# Side-chain replacements in a nanobody against a helix-turn-helix regulator

The target was a helix-turn-helix transcriptional regulator from Actinomycetaceae.

Target sequence: MSFSTASGPDEAPEPYLLNAAQAAEFLSIKPGTLRTWRSQGRGPACVMISSRAVRYRVEDLKAWADALLVGGDRR

Starting nanobody, numbered sequentially along the chain: QVQLVESGGGLVQAGGSLRLSCVVSGSDFLILAQGWYRQAPGKQRELVAAINFLGSTKYVDSVKGRFTISKDNAKKTVYLQMNSLKPEDTADYFCNLKIDTGGMINVWGQGTQVTVSS

Folding the sequences together gives this model.
């Protein structure tokens, strides 16, 4: 049984998961920087699929960077 | 270790233009975002424009179409081009950086005054 009522570009890239190296490349930073941010409880949201496997959604990387545009704490 | 120096403020007639500059000095940090804030007498400081390290920008509605934030990574400088200035734009303008030095901190400049006469 199949059903299709799609309108618009179904073939457009969907948000997808990047590994840490790919995410660092997207942000133009060192991979170690993402690991450090994660260990400090800061940085982009991520998905831990195991104790050693982390993934980042592109939309979360962009959202994190955009959040930096709001007014900062005085300190 | 990190210092900001604003320049480019002054007195200008309504309808005129000014370009503010903010030069960043120091090393051993990653700049995550840069911005311009302003504070008029008796008012709270407000965001005017910001740009993150990916190049995305944000502007307060009252300046959209008139002000442009940009940066020059080689010169460690952020600019605010202010066109079609109005008396309401009169304020002290402050540069702000969000940087990573092993923790994220905000650094503020001393401010540069912009006065727009009618």
């Amino acid at each position: 049984m199949s059903f299709s009522t799609a309108s618009g570009p179904d073939e457009a890239p969907e948000p997808y998961l990047l590994n840490a190296a790919q995410a660092a490349e997207f942000l133009s930073i060192k991979p170690g920087t993402l690991r450090t941010w994660r260990s400090q409880g800061r940085g982009p949201a991520c998905v831990m699929i195991s104790s050693r496997a982390v993934r980042y959604r592109v939309e979360d990387l962009k959202a994190w960077a955009d959040a930096l545009l709001v007014g900062g704490d005085r300190r | 270790q990190v210092q900001l120096v604003e320049s480019g403020g002054g007195l200008v007639q309504a309808g005129g233009s000014l370009r503010l500059s903010c030069v960043v000095s120091g090393s051993d940090f990653l700049i995550l975002a840069q911005g311009w804030y302003r504070q008029a007498p008796g008012k709270q400081r407000e965001l005017v424009a910001a740009i993150n390290f990916l190049g995305s920008t944000k502007y307060v509605d009252s300046v959209k179409g008139r002000f442009t934030i940009s940066k020059d990574n080689a010169k460690k400088t952020v600019y605010l081009q202010m066109n079609s200035l109005k008396p309401e734009d009169t304020a002290d303008y402050f540069c702000n950086l969000k940087i990573d030095t092993g923790g994220m901190i905000n650094v503020w400049g001393q401010g540069t005054q912009v006065t727009v006469s009618s």

All structures and binding outcomes described here were computed, and none was measured.

## Round 1: L54G

The starting nanobody served as the first baseline. Its L54, in CDR2, rested against target L27 and A65. Replacement with glycine was predicted to impair binding severely, and no reliable pose emerged. Removing the side chain probably cost hydrophobic contact and may also have loosened the loop.

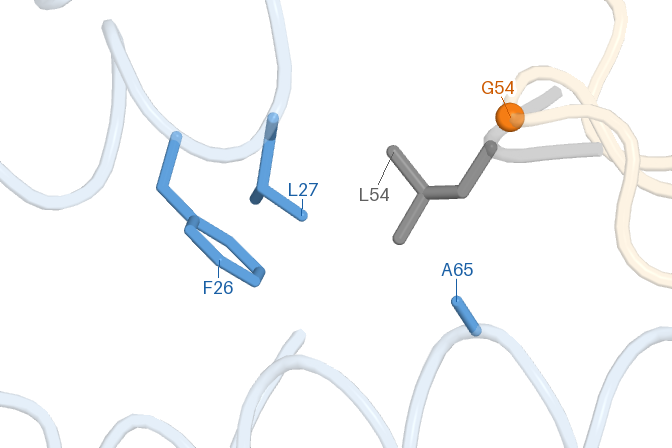
L54G laid onto the baseline pose, with the old side chain in gray, the new residue in orange and target F26, L27 and A65 in blue. Only one of the repeated predictions is pictured each time, with dashes for its possible hydrogen bonds; a bond that most other predictions lack is treated as absent in the text.

## Round 2: L30I

In CDR1, binder L30 lay against target W37. Isoleucine was expected to hurt binding, so leucine stayed. The variant could not be placed with confidence, but branching closer to the backbone may have suited the tryptophan ring less well.

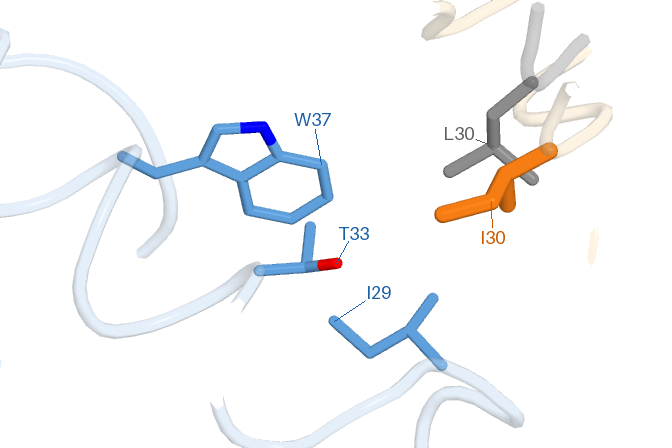
L30I beside target I29, T33 and W37.

## Round 3: D100N

Binder D100, in CDR3, touched and hydrogen-bonded to target W37 and formed a salt bridge with target R42. Its neutral counterpart, asparagine, was predicted to be damaging and was dropped. No dependable pose resulted, although losing the charge that paired with arginine was a plausible cause.

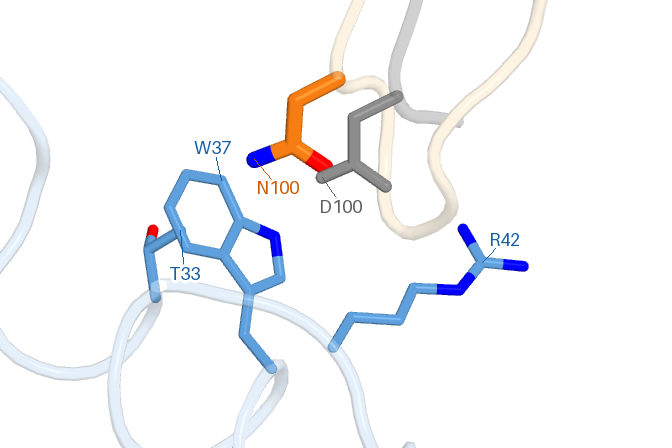
D100N with target T33, W37 and R42.

## Round 4: F53Y

The ring of binder F53, in CDR2, sat among target L27, W64 and L68. Tyrosine was expected to hurt binding badly and was not kept. Its placement was uncertain, but the added hydroxyl may have been too bulky or too polar for this hydrophobic patch.

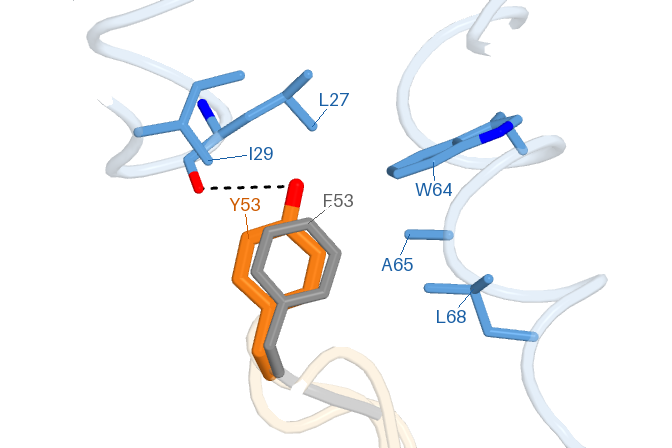
F53Y among target L27, I29, W64, A65 and L68.

## Round 5: N52L

From CDR2, binder N52 hydrogen-bonded to target D66 and the backbone of A65, while contacting A65 and L69. Leucine was predicted to be highly damaging, leaving the baseline unchanged. No trustworthy pose was found. Leucine is similar in size, so its lack of side-chain hydrogen bonding was the likely problem.

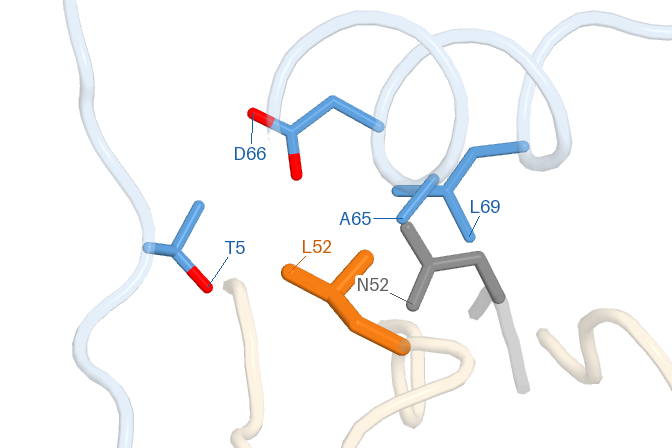
N52L near target T5, A65, D66 and L69.

## Round 6: L54I/S56R

Two CDR2 residues changed together: L54, which contacted target L27 and A65, and S56, which only grazed target D66 and L69. The pair was predicted to improve binding and entered the baseline.

I54 kept leucine's partners, while R56 reached target D66 to form a salt bridge, despite lying near the positive charge of target K62. Binder F53 also gained contact with target I29. The new charge pair offered a plausible explanation, but neither replacement was tested alone.

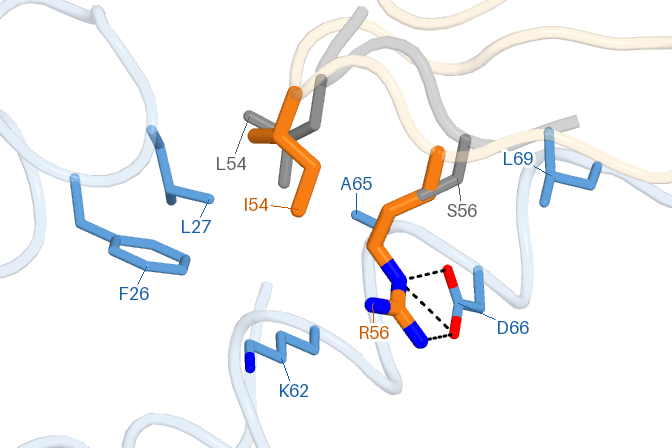
L54I/S56R with target F26, L27, K62, A65, D66 and L69.

## Round 7: N52G

Binder N52, the hydrogen-bonding partner of target A65 and D66, was replaced with glycine. This was predicted to impair binding greatly, and asparagine remained. The pose was unresolved, but glycine, like leucine, lacks the side-chain amide that probably held CDR2 against the target helix.

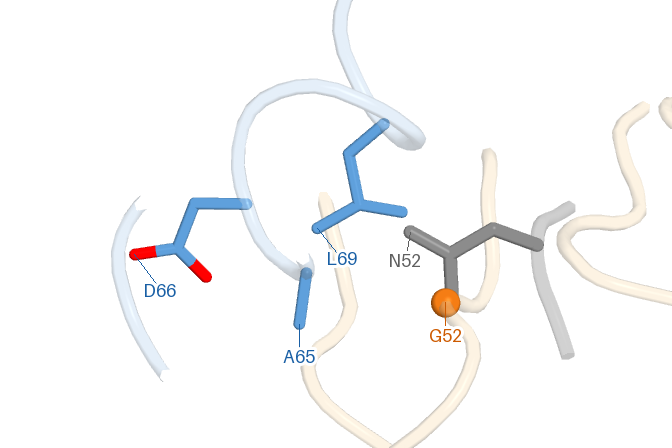
N52G beside target A65, D66 and L69.

## Round 8: L30A

Alanine shortened binder L30, which had leaned on target W37. The replacement was expected to hurt binding and was set aside. A30 made no consistent contact with the target, suggesting that this position needed leucine's reach.

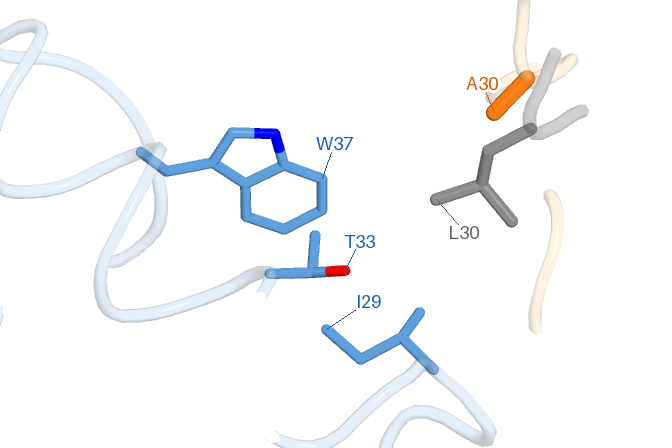
L30A near target I29, T33 and W37.

## Round 9: L32F

In the baseline, CDR1 residue L32 touched both target W37 and L68. Phenylalanine was predicted to be very damaging and was rejected. No reliable structure showed why, though a rigid aromatic ring may have been too large for the space.

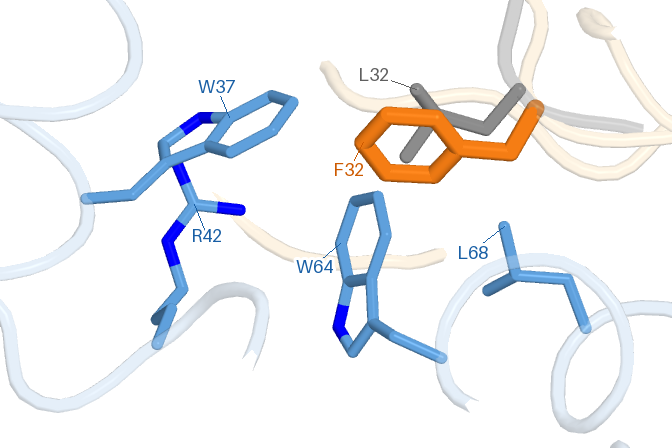
L32F among target W37, R42, W64 and L68.

## Round 10: L32M/D100L

This round altered two binder neighbors of target W37: L32, which also contacted target L68, and D100, which also paired with target R42. Together the replacements were expected to hurt binding severely, and neither was retained. The pose was uncertain. Leucine could supply neither aspartate's hydrogen bond nor its salt bridge, but its effect could not be separated from methionine's.

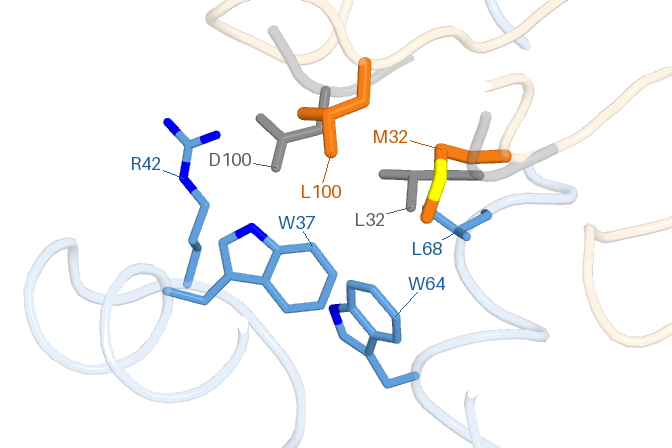
L32M/D100L with target W37, R42, W64 and L68.

## Round 11: N106Q

Binder N106, in CDR3, had no persistent target contact in this baseline. Lengthening it to glutamine was predicted to be advantageous, and the replacement was carried forward.

Q106 only brushed target G71 and G72. Meanwhile, binder framework residue Y37 shifted from target G71 to G72 and D73, and binder K98 gained a hydrogen bond to the backbone of target L68. The benefit may therefore have come indirectly, from a better fit along the target's C-terminal tail.

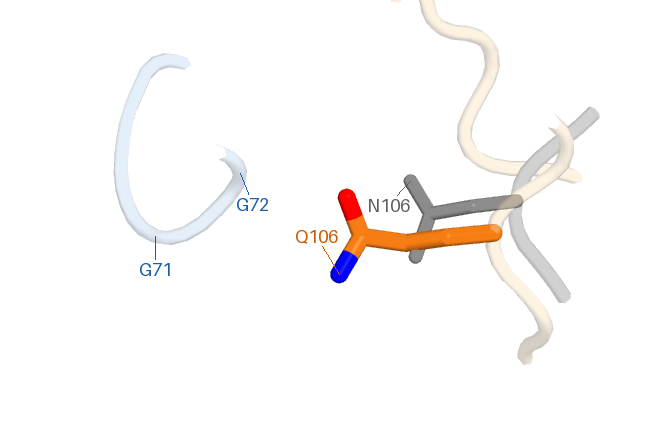
N106Q beside target G71 and G72.

## Round 12: K98Y

CDR3 residue K98 lay against target L68 and hydrogen-bonded to the target backbone at L68 and V70. Tyrosine was predicted to impair binding, so lysine stayed.

Y98 still touched L68 but made neither bond, and binder Y37 lost its hold on target G72 and D73. New contacts from binder M104 to target W37 and R42 apparently did not compensate.

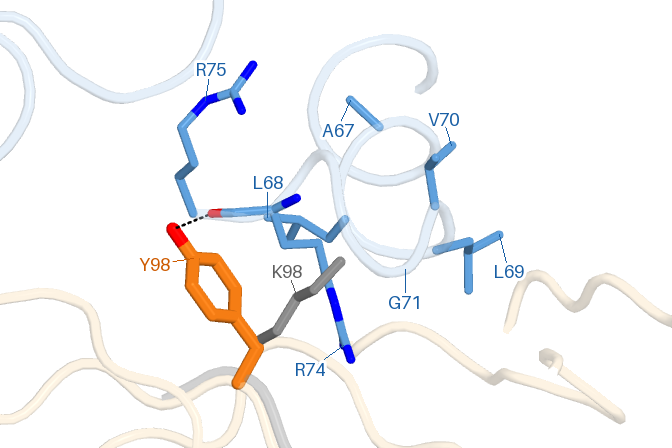
K98Y with target A67 through G71, R74 and R75.

## Round 13: A50S/K98Q

Binder A50, in CDR2, contacted target L69, while binder K98 bonded to the backbone on either side of that residue. Replacing both was predicted to be strongly damaging, and the baseline stood. No credible pose emerged. Serine may have been too polar beside leucine, or glutamine too short for lysine's bonds, but neither effect was isolated.

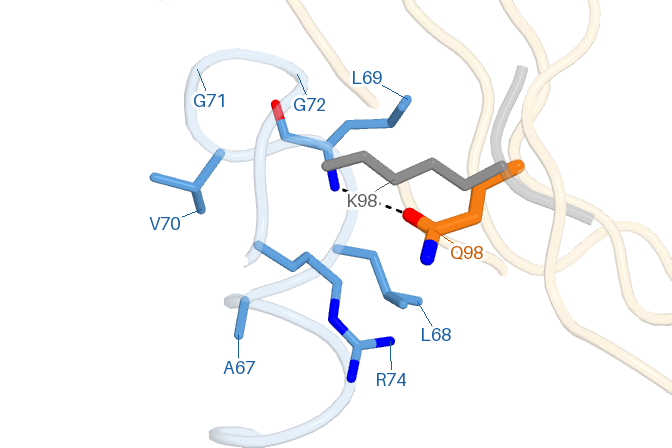
K98Q near target A67 through G72 and R74.

## Round 14: D100N/G102K

In CDR3, D100 engaged target W37 and R42, and the backbone of G102 hydrogen-bonded to target Q40. The double replacement was expected to hurt binding greatly and was discarded.

N100 touched W37 without a hydrogen bond and made only a hydrogen bond to R42 in place of the salt bridge. K102 found no stable partner. Both changes may have contributed, since D100N alone had carried a smaller predicted penalty, albeit on an earlier baseline.

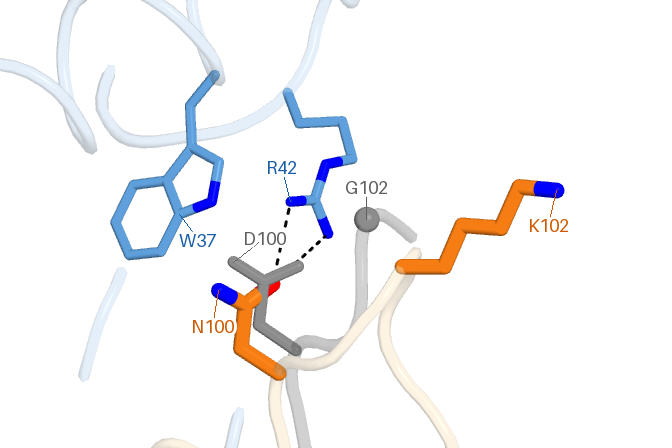
D100N/G102K beside target W37 and R42.

## Round 15: K98Y/G103A

Tyrosine again replaced binder K98, the partner of target L68 and V70, while alanine replaced CDR3 residue G103, which skimmed target R42. The combination was predicted to impair binding severely and was not adopted.

The losses seen in round 12 recurred, binder M104 gained contacts with target W37, R42 and W64, and A103 still only grazed R42. The larger penalty pointed to G103A. The contacts did not explain it, though the loop may have needed glycine's flexibility.

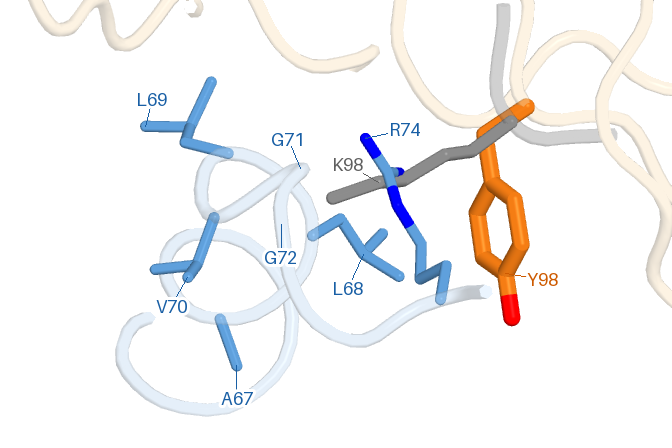
K98Y with target A67 through G72 and R74.

## Round 16: K98R

Arginine preserved the charge of binder K98, which bonded to the target backbone at L68 and V70. It was expected to hurt binding, and lysine was kept.

R98 still touched target L68, but its hydrogen bonds went to V70 and G71, and binder Y37 lost contact with target D73. Positive charge alone seemed insufficient, and lysine's particular bonding geometry probably mattered.

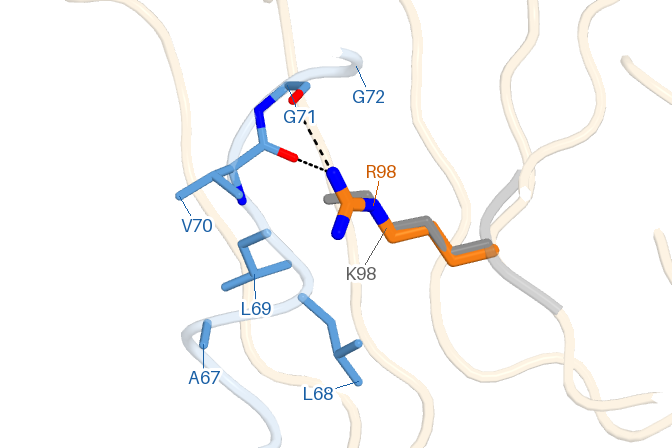
K98R beside target A67 through G72.

## Round 17: F53L

Binder F53 now contacted target L27, I29, W64, A65 and L68. The smaller leucine was expected to help binding and joined the baseline.

L53 touched only target W64 and A65. Elsewhere, binder I54 gained target F26, and binder Q106 settled against target G72 as binder W108 left it. The bond from binder G102 to target Q40 disappeared. These mixed changes did not clearly explain the gain, although less bulk may have let CDR2 sit more comfortably.

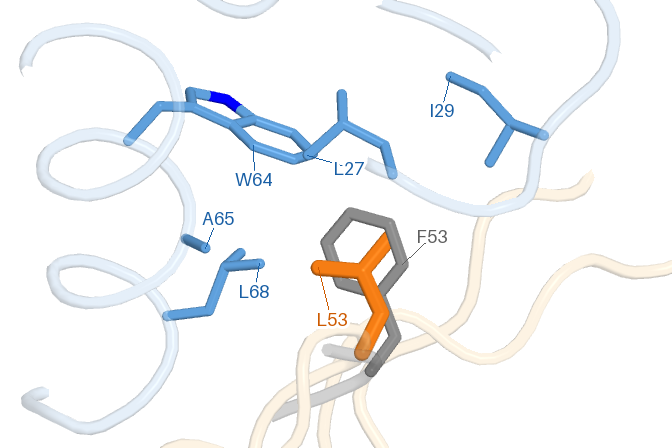
F53L among target L27, I29, W64, A65 and L68.

## Round 18: L32I

Binder L32, spanning target W37 and L68, was exchanged for its isomer isoleucine. The change was predicted to be damaging and was not carried forward. I32 retained L68 but lost W37, suggesting that leucine's shape let it reach both.

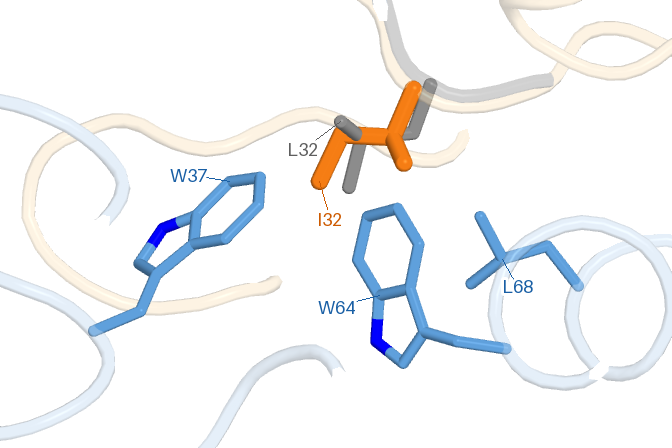
L32I near target W37, W64 and L68.

## Round 19: D100E

Glutamate lengthened binder D100, the partner of target W37 and R42, by one carbon. It was predicted to be tolerated, with little change in binding, so the baseline kept aspartate.

E100 preserved the packing, hydrogen bond and salt bridge. Binder R56 and W108 gained contact with target K62 and G72, respectively, while binder Q106 lost its packing against G72. The carboxylate appeared to matter more than the exact chain length.

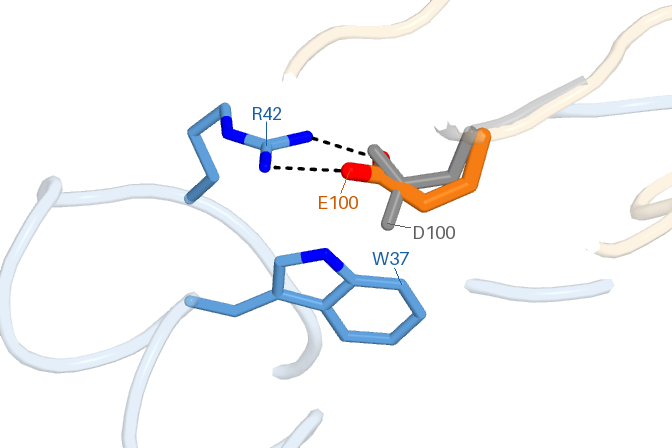
D100E beside target W37 and R42.

## The design carrying F53L/L54I/S56R/N106Q

The best design was the baseline from round 17. Its replacements together were predicted to improve binding greatly over the starting nanobody, and its interface was modelled with confidence.

Final sequence: QVQLVESGGGLVQAGGSLRLSCVVSGSDFLILAQGWYRQAPGKQRELVAAINLIGRTKYVDSVKGRFTISKDNAKKTVYLQMNSLKPEDTADYFCNLKIDTGGMIQVWGQGTQVTVSS

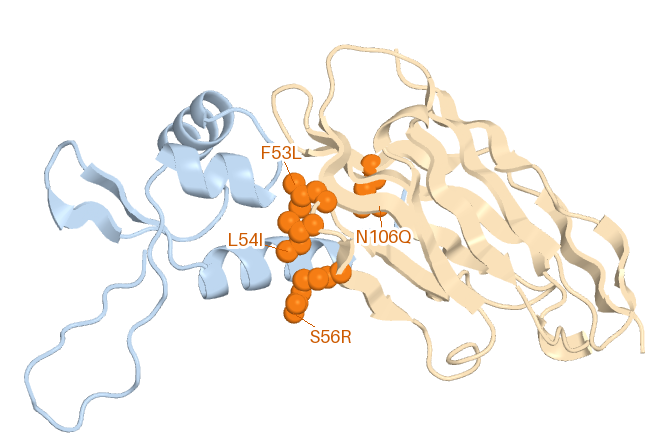
The final complex, with the target in pale blue, the binder in pale orange and the side chains of F53L/L54I/S56R/N106Q as orange spheres.

## What the predictions favored

Around target W37, the predictions favored leucine at binder positions 30 and 32, together with aspartate or glutamate at 100 to bond with W37 and pair with target R42. Isoleucine at either leucine position, alanine at 30, phenylalanine at 32 and loss of the charge at 100 were all disfavored.

Along the target helix bearing W64, A65 and D66, they favored the amide of binder N52 beside hydrophobic side chains at 53 and 54. Leucine was preferred to aromatic rings at 53, tyrosine above all, and glycine was costly at both 52 and 54. Binder I54 and R56 were favored as a pair, with the arginine facing target D66.

Toward the target's tail, the preferred binder residues were lysine at 98 and glutamine at 106, both hydrogen-bonded to the target backbone in the final model. The predictions argued against tyrosine or even arginine at 98, and for leaving the CDR3 glycines at 102 and 103 alone, although those were changed only in combination.